Researcher: The target is a winged helix-turn-helix domain-containing protein from Vibrio: MSKVTQAKQVIEHVAKYGSINSIEAIRHYGITRLSAVVYSLKNTQHALKEGTRDGKFTVYVPDFDARLGALKAAQEVELRDAKTGADAARISAHYTALFMKVHQQMK

The starting nanobody is: QVQLVESGGGLVQPGGSLRLSCAASRSISLYYNMGWYRQAPGKERESVASHYYDGSTNYADSVKGRFTISRDNAKNTVYLQMNSLKPEDTAVYYCTTEHKVLFEESWGQGTQVTVSS

Folding the sequences together gives this model.
Amino acid sequence: MSKVTQAKQVIEHVAKYGSINSIEAIRHYGITRLSAVVYSLKNTQHALKEGTRDGKFTVYVPDFDARLGALKAAQEVELRDAKTGADAARISAHYTALFMKVHQQMK
Amino acid sequence: QVQLVESGGGLVQPGGSLRLSCAASRSISLYYNMGWYRQAPGKERESVASHYYDGSTNYADSVKGRFTISRDNAKNTVYLQMNSLKPEDTAVYYCTTEHKVLFEESWGQGTQVTVSS
Repeated sequence: MSKVTQAKQVIEHVAKYGSINSIEAIRHYGITRLSAVVYSLKNTQHALKEGTRDGKFTVYVPDFDARLGALKAAQEVELRDAKTGADAARISAHYTALFMKVHQQMK
Repeated sequence: QVQLVESGGGLVQPGGSLRLSCAASRSISLYYNMGWYRQAPGKERESVASHYYDGSTNYADSVKGRFTISRDNAKNTVYLQMNSLKPEDTAVYYCTTEHKVLFEESWGQGTQVTVSS
């Protein structure tokens, strides 16, 4: 199973259930090193952080501050690289939609 | 969305070479990891080579030393140089991209590579 496929499974699981732990990752997806998958999502719009522990198990939850920070940084870089005003407008509209999606997830 | 168009596939004899090209519809110089996957009939799709936006690369063990991935940011194009081709390299080859921050991916339609005598 590819690394991208495992990350997608974790992303979808957290989106649906709000969190993921190592046991869920193994049982549902065969993911034996969840922390490596979490690391691969660092500095992306799907960033996760350690949440409140459930007994002895580390639980990973959305890191909304990190997600918003990653989007803001990427937007700034892409706008700097934009060649035309039309490209800049398209980039801004795309990131506006992404920011709204993250904010909706926070509620 | 990034549109990807592959070219350069075809029929080649064992031991031969091909160079695949993948043209992207927008700049791939920032945040885009590029890659090549392949799928043979009746088999699952597998990663062949990756070229990360930081310049690092990764290859499947089965192609190491024979295949080389490269990127030309000025042309928004990714290449796969395939040398010493074997019948087991026969597959549809797909160009892929992934935005590192957005974690969004795109796939080309694929190009057929057939290695047969």

How does it sit?

Modeller: Numbering each chain sequentially, the binder's CDR1 lies against a target helix, with Arg26 forming a salt bridge to Glu78 and Leu30 and Tyr31 covering the stretch from Ala74 to Asp81. CDR3 pairs its backbone with the target's loop at Gln45 and reaches nearby hydrophobic residues. All structures and outcomes here are computed, and no experiment supports them.

Researcher: Replacements are always in the binder, and the partners we name are the target's. What does S27N/V101H do?

Modeller: Ser27 grazes Asp81, while Val101 rests on Ala70 and Ala74 and makes a backbone hydrogen bond with Gln45. The candidate is a large predicted loss, with no reliable pose. A polar ring may fit poorly against two alanines, though the replacements cannot be separated.

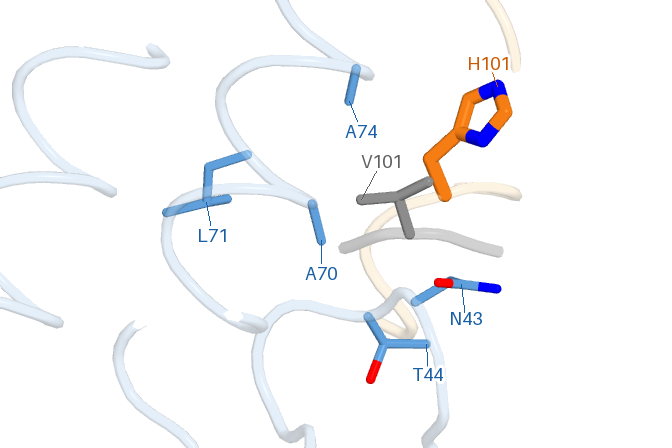
V101H near target Thr44, Ala70 and Ala74, with the old side chain gray, the new one orange and target residues blue. Here and below, any dashes link polar atoms that lie close in one sampled model; the text goes by what most predictions agree on, which may be fewer bonds.

Researcher: And E104T alone?

Modeller: Glu104 only brushes Gln45, His94 and Leu98. The modelled interface deteriorates, and its placement becomes uncertain. Such light contacts do not explain that, but a beta-branched threonine might disturb the shape of CDR3.

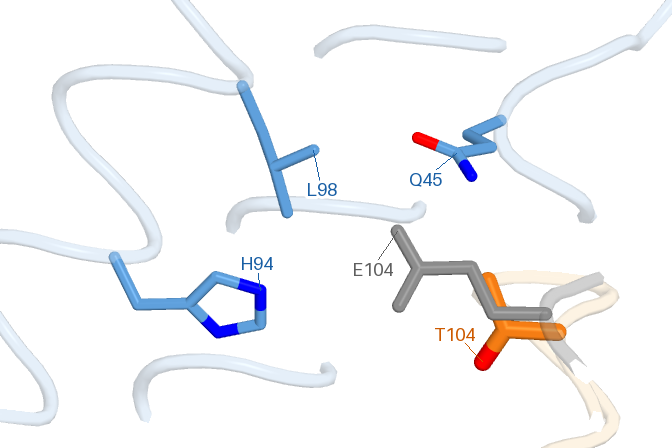
E104T beside target Gln45, His94 and Leu98.

Researcher: What about Y31F/H99D/V101I/E104T?

Modeller: Besides Val101 and Glu104, this alters Tyr31, which lies on Ala74 and Val77, and His99, which hydrogen-bonds to Glu78. It underperforms badly in silico and finds no dependable pose. Aspartate facing Glu78 probably brings repulsion, and E104T is already unfavorable alone.

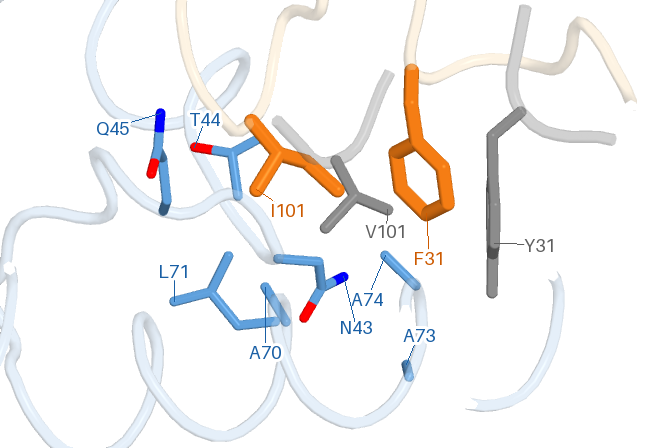
V101I and Y31F with target Gln45, Ala70, Ala73 and Ala74.

Researcher: How does S27F/E105Q compare?

Modeller: Ser27 has just its slight contact with Asp81, whereas Glu105 forms a salt bridge with Lys8. The score is essentially unchanged, so the parent sequence stays. Phe27 lies against Asp81, Ala82 and Asp87, and Arg26 picks up Arg90, but Gln105 hardly reaches Lys8. Added packing may offset the lost charge pair.

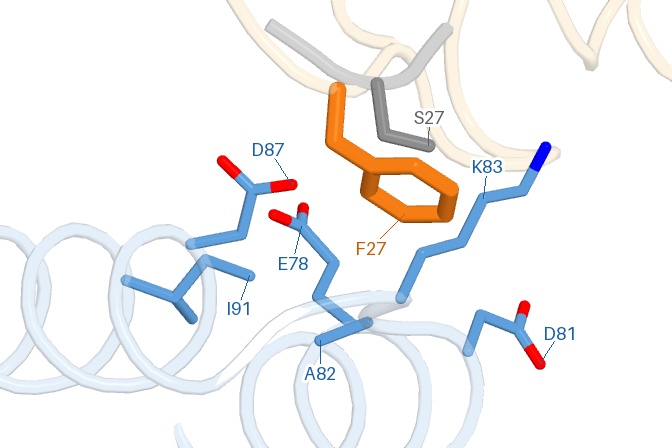
S27F near target Asp81, Ala82 and Asp87, with the old binder laid onto the new pose.

Researcher: What happens with F103I?

Modeller: Phe103 sits among Ala7, Ile11, Leu41 and His46. The modelled interface improves, and this becomes the parent sequence. Ile103 keeps Ile11 and His46 and trades the other two for Thr44. A smaller hydrophobic side chain probably lets CDR3 settle more comfortably beside the target's loop.

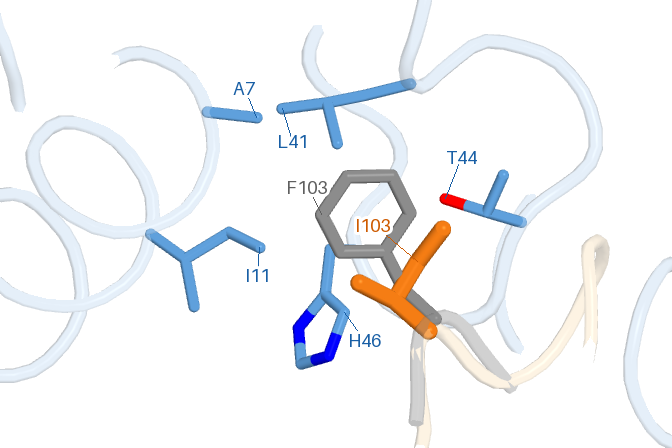
F103I among target Ala7, Ile11, Leu41, Thr44 and His46.

Researcher: With Ile103 in place, what about S29T/Y32R/E98T/E104S?

Modeller: In this parent sequence, Ser29 hydrogen-bonds to Asp81 and Glu104 to His94. Tyr32 skims Glu78, and Glu98 has no lasting partner. The candidate is inferior by the score. Both hydrogen bonds disappear, Arg32 merely grazes Ser40, Thr98 finds nothing, and Tyr31 leaves Ala74 and Val77. Both loops seem to loosen, with no single cause identifiable.

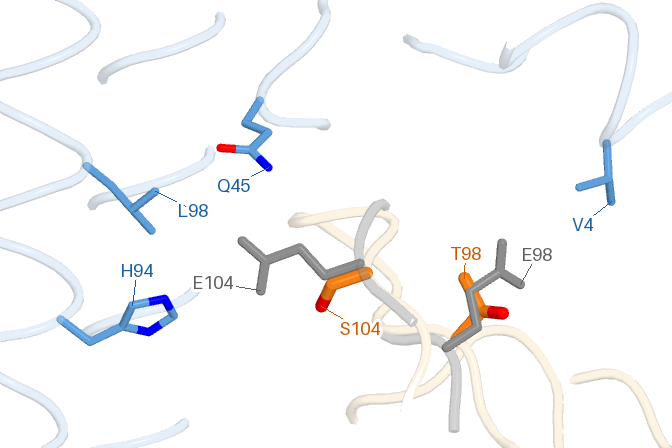
E104S and E98T with target Val4, Gln45, His94 and Leu98.

Researcher: And L30K/Y31I/E98I/E105W?

Modeller: Leu30 touches Val77, and Tyr31 touches Ala74 and Val77. Neither glutamate holds a steady contact here. The predicted loss is large, and no convincing pose emerges. Lysine may be a poor cover for that hydrophobic patch, but it is one of four changes.

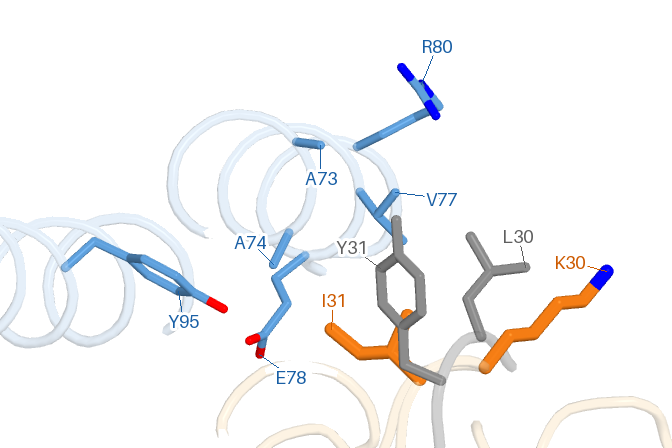
Y31I and L30K facing target Ala74, Val77, Glu78 and Arg80.

Researcher: What comes of S27D/L102I?

Modeller: Ser27 now hydrogen-bonds to Asp81. Leu102 bonds to Gln45 through its backbone and nestles against Gln45, Tyr95 and Leu98. The modelled interface deteriorates sharply, leaving the pose unresolved. Asp27 could repel Asp81, and isoleucine's earlier branch point could spoil the fit at 102.

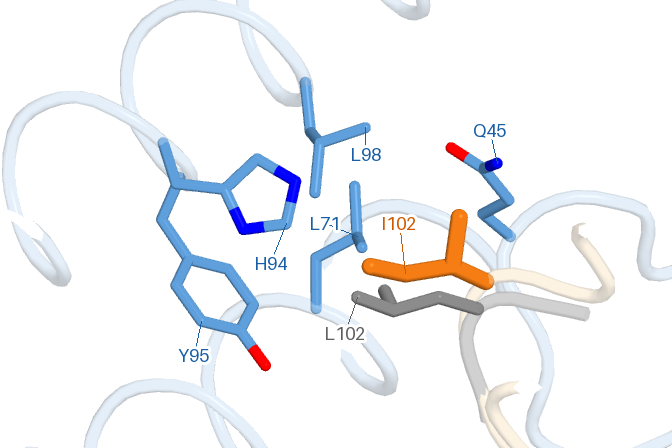
L102I near target Gln45, Tyr95 and Leu98.

Researcher: How about H99F/V101I/I103F/E105L?

Modeller: His99 bonds to Glu78, Val101 holds Gln45 and the two alanines, Ile103 meets Ile11, Thr44 and His46, and Glu105 is free. This is far inferior by the score, without a trustworthy pose. It reverses the favorable F103I and removes a hydrogen-bond donor at 99, and both may contribute.

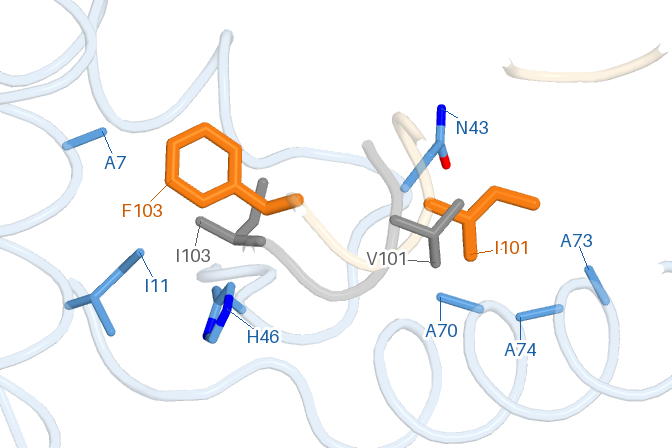
V101I and I103F with target Ile11, His46, Ala70 and Ala74.

Researcher: What if the only replacement is H99W?

Modeller: His99's partner is again Glu78. The candidate underperforms severely in silico and cannot be placed with confidence. Tryptophan can also donate a hydrogen bond, so histidine's smaller size and geometry are probably what suit this spot.

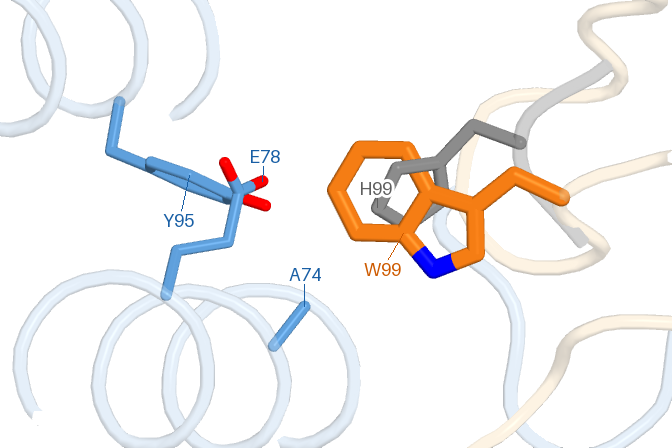
H99W beside target Ala74, Glu78 and Tyr95.

Researcher: What does Y31I/E104Q give?

Modeller: Tyr31 covers Ala74 and Val77, and Glu104 bonds to His94. There is no clear predicted gain or loss, and the parent sequence is kept. Ile31 contacts Val77 and Glu78, while Gln104 only brushes Gln45. His99 gains a bond to Tyr95, Leu102 leaves that residue, and Tyr37 reaches Met1. The trades apparently balance, suggesting that position 31 need not be aromatic.

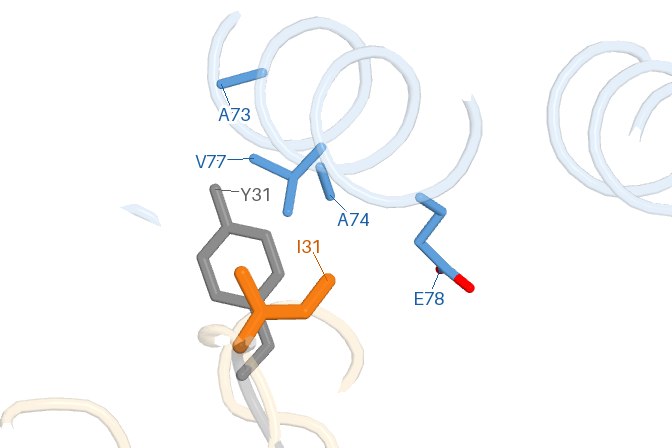
Y31I against target Ala74, Val77 and Glu78.

Researcher: And R26K/S29L/V101A/I103V?

Modeller: Arg26 pairs with Glu78, Ser29 bonds to Asp81, and Val101 and Ile103 flank the target's Gln45 loop. The result is a heavy predicted loss with no settled pose. Shrinking both hydrophobic side chains may leave gaps, and Leu29 has no hydroxyl to offer Asp81.

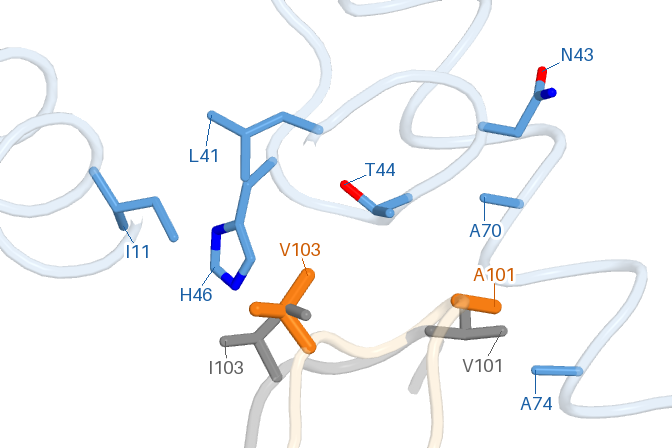
V101A and I103V with target Ile11, Thr44, His46, Ala70 and Ala74.

Researcher: How does R26L/Y53D fare?

Modeller: Arg26 has its salt bridge to Glu78, while Tyr53 in CDR2 makes no persistent contact. The candidate outperforms the parent sequence in silico and replaces it. Leu26 lies on Asp87 and Ile91, Tyr32 settles against Glu78, and Asp53 stays unengaged. Packing at 26 plausibly outweighs an exposed salt bridge, although an indirect effect of Asp53 is possible.

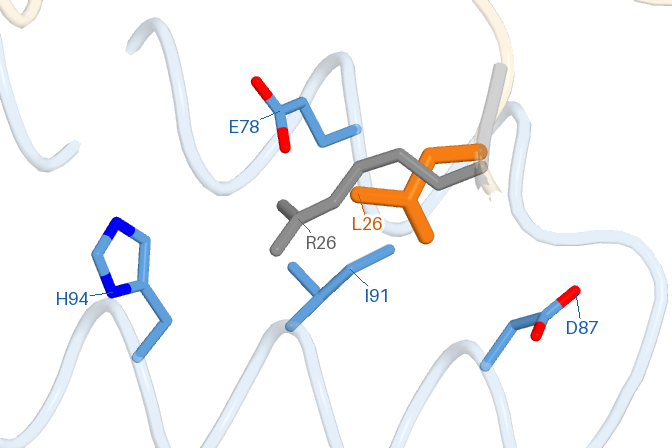
R26L among target Glu78, Asp87, Ile91 and His94.

Researcher: From there, what about L26H/Y32W/L102A/E105N?

Modeller: Leu26 touches Asp87 and Ile91, and Tyr32 packs against and bonds to Glu78. Leu102 holds Gln45, Tyr95 and Leu98, and Glu105 again pairs with Lys8. The modelled interface deteriorates. His26 meets Arg90, Trp32 keeps the Glu78 bond and reaches His94, and neighboring CDR1 residues add contacts. Ala102 bonds to Gln45 and His46 through its backbone but loses Tyr95, and Asn105 lets go of Lys8. The CDR3 losses may outweigh the additions.

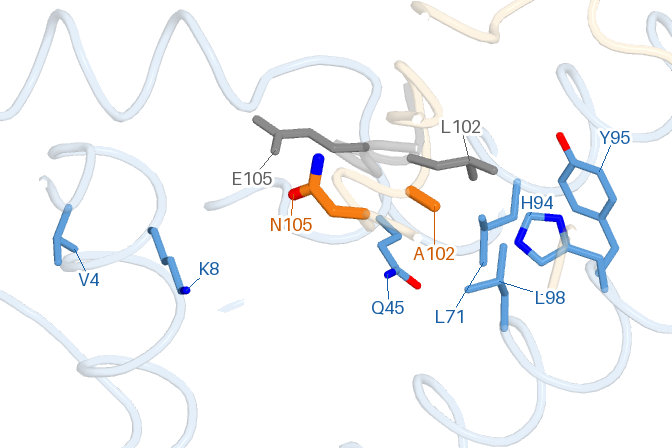
L102A and E105N with target Lys8, Gln45, Tyr95 and Leu98.

Researcher: And L26H/S29T/Y31A/E98L?

Modeller: Leu26 again starts on Asp87 and Ile91. Ser29 bonds to Asp81, Tyr31 covers Ala74 and Val77, and Glu98 grazes Val4. This one is superior by the score, and all four replacements carry forward. His26 fits among Glu78, Arg90 and Ile91 and hydrogen-bonds to His94. Thr29 keeps Asp81, and the binder's Leu98 packs against Val4. Gln3 gains Arg90 and Ser27 gains Glu78, while Ala31 disengages, Tyr32 loses Glu78 and Leu102 loses Tyr95. CDR1 seems to reseat around His26, but no replacement can take sole credit.

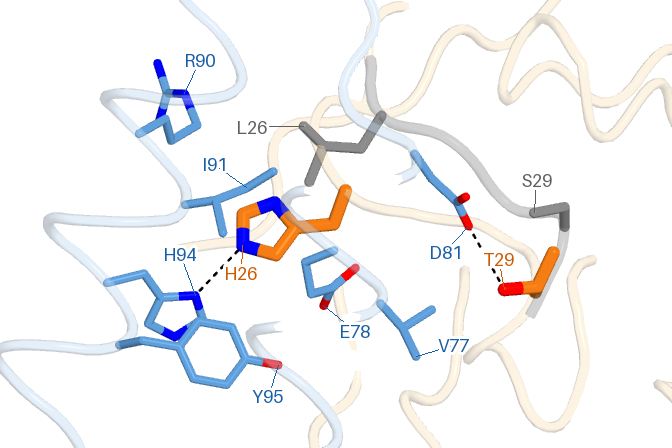
L26H and S29T with target Glu78, Asp81, Arg90, Ile91 and His94.

Researcher: What does H26R/V101I do to that?

Modeller: His26 has the four partners just described, and Val101 touches Thr44, Ala70 and Ala74 while pairing with Gln45. The candidate underperforms by a wide margin in silico. Ile101 keeps all but Thr44, and Leu102 regains Tyr95. Arg26 bridges to Glu78 but sits near the like-charged Arg90, and the Gln3 contact with Arg90 and Ser27 contacts with Glu78 vanish. The disruption looks greater in CDR1.

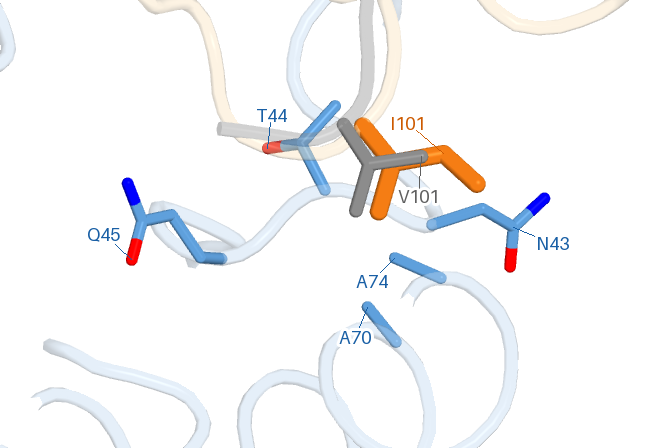
V101I beside target Thr44, Gln45, Ala70 and Ala74.

Researcher: And H26R by itself?

Modeller: It replaces the same ring wedged among Glu78, Arg90, Ile91 and His94. The predicted loss is again large. Arg26 makes only the Glu78 salt bridge, and the same Gln3 and Ser27 contacts go. So this replacement suffices without V101I, probably because the compact histidine supports its neighbors' contacts as well as making its own.

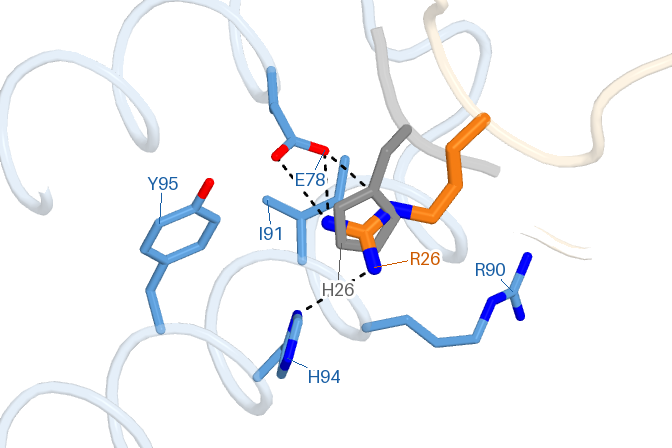
H26R among target Glu78, Arg90, Ile91 and His94.

Researcher: What about T29Q/L30F/V101T/L102W?

Modeller: Thr29 bonds to Asp81, and Leu30 covers Ala74, Val77 and Glu78. Val101 and Leu102 bond to the Gln45 loop through their backbones, with side chains on the alanines and the target's Leu98, respectively. The modelled interface deteriorates drastically, and no credible pose remains. Two bulky rings may crowd the surface, while threonine brings polarity to a hydrophobic contact.

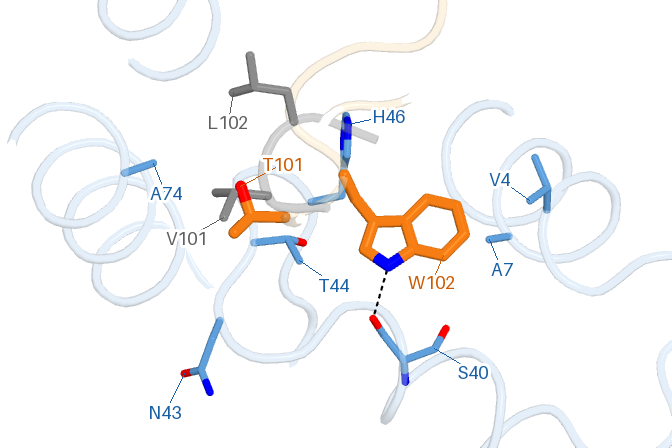
L102W and V101T with target Thr44, His46 and Ala74.

Researcher: Which design comes out best overall?

Modeller: The one carrying R26H/S29T/Y31A/Y53D/E98L/F103I, which is far superior to the start by the score and has a confidently predicted interface: QVQLVESGGGLVQPGGSLRLSCAASHSITLAYNMGWYRQAPGKERESVASHYDDGSTNYADSVKGRFTISRDNAKNTVYLQMNSLKPEDTAVYYCTTLHKVLIEESWGQGTQVTVSS

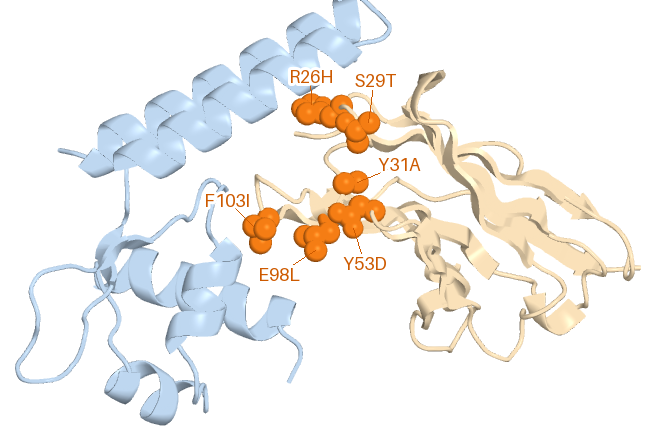
The final complex, with the target pale blue, the binder pale orange and side chains that differ from the start as orange spheres.

Researcher: So what does this target want from a binder?

Modeller: The predictions favor two gripping loops. In CDR1, they favor histidine at 26 between the target's Glu78, Arg90, Ile91 and His94, small hydroxyl side chains at 27 and 29 for Asp81, and leucine at 30 over Ala74 and Val77. Position 31 can be small in that arrangement. From the framework, Gln3 meets Arg90 and Asn76 bonds to the backbone of Asp81.

In CDR3, they favor His99 for Glu78 and medium hydrophobic side chains at Val101, Leu102 and Ile103, with backbone bonds to the target's Gln45 and His46. The binder's Leu98 covers Val4, while Glu104 and Glu105 serve Gln45 and Lys8.

Single replacements argue against arginine at 26 in the final setting, tryptophan at 99, phenylalanine at 103 and threonine at 104. The predictions also disfavor acids facing Glu78 or Asp81 and any change at 101 or 102, though that evidence comes only from combined replacements.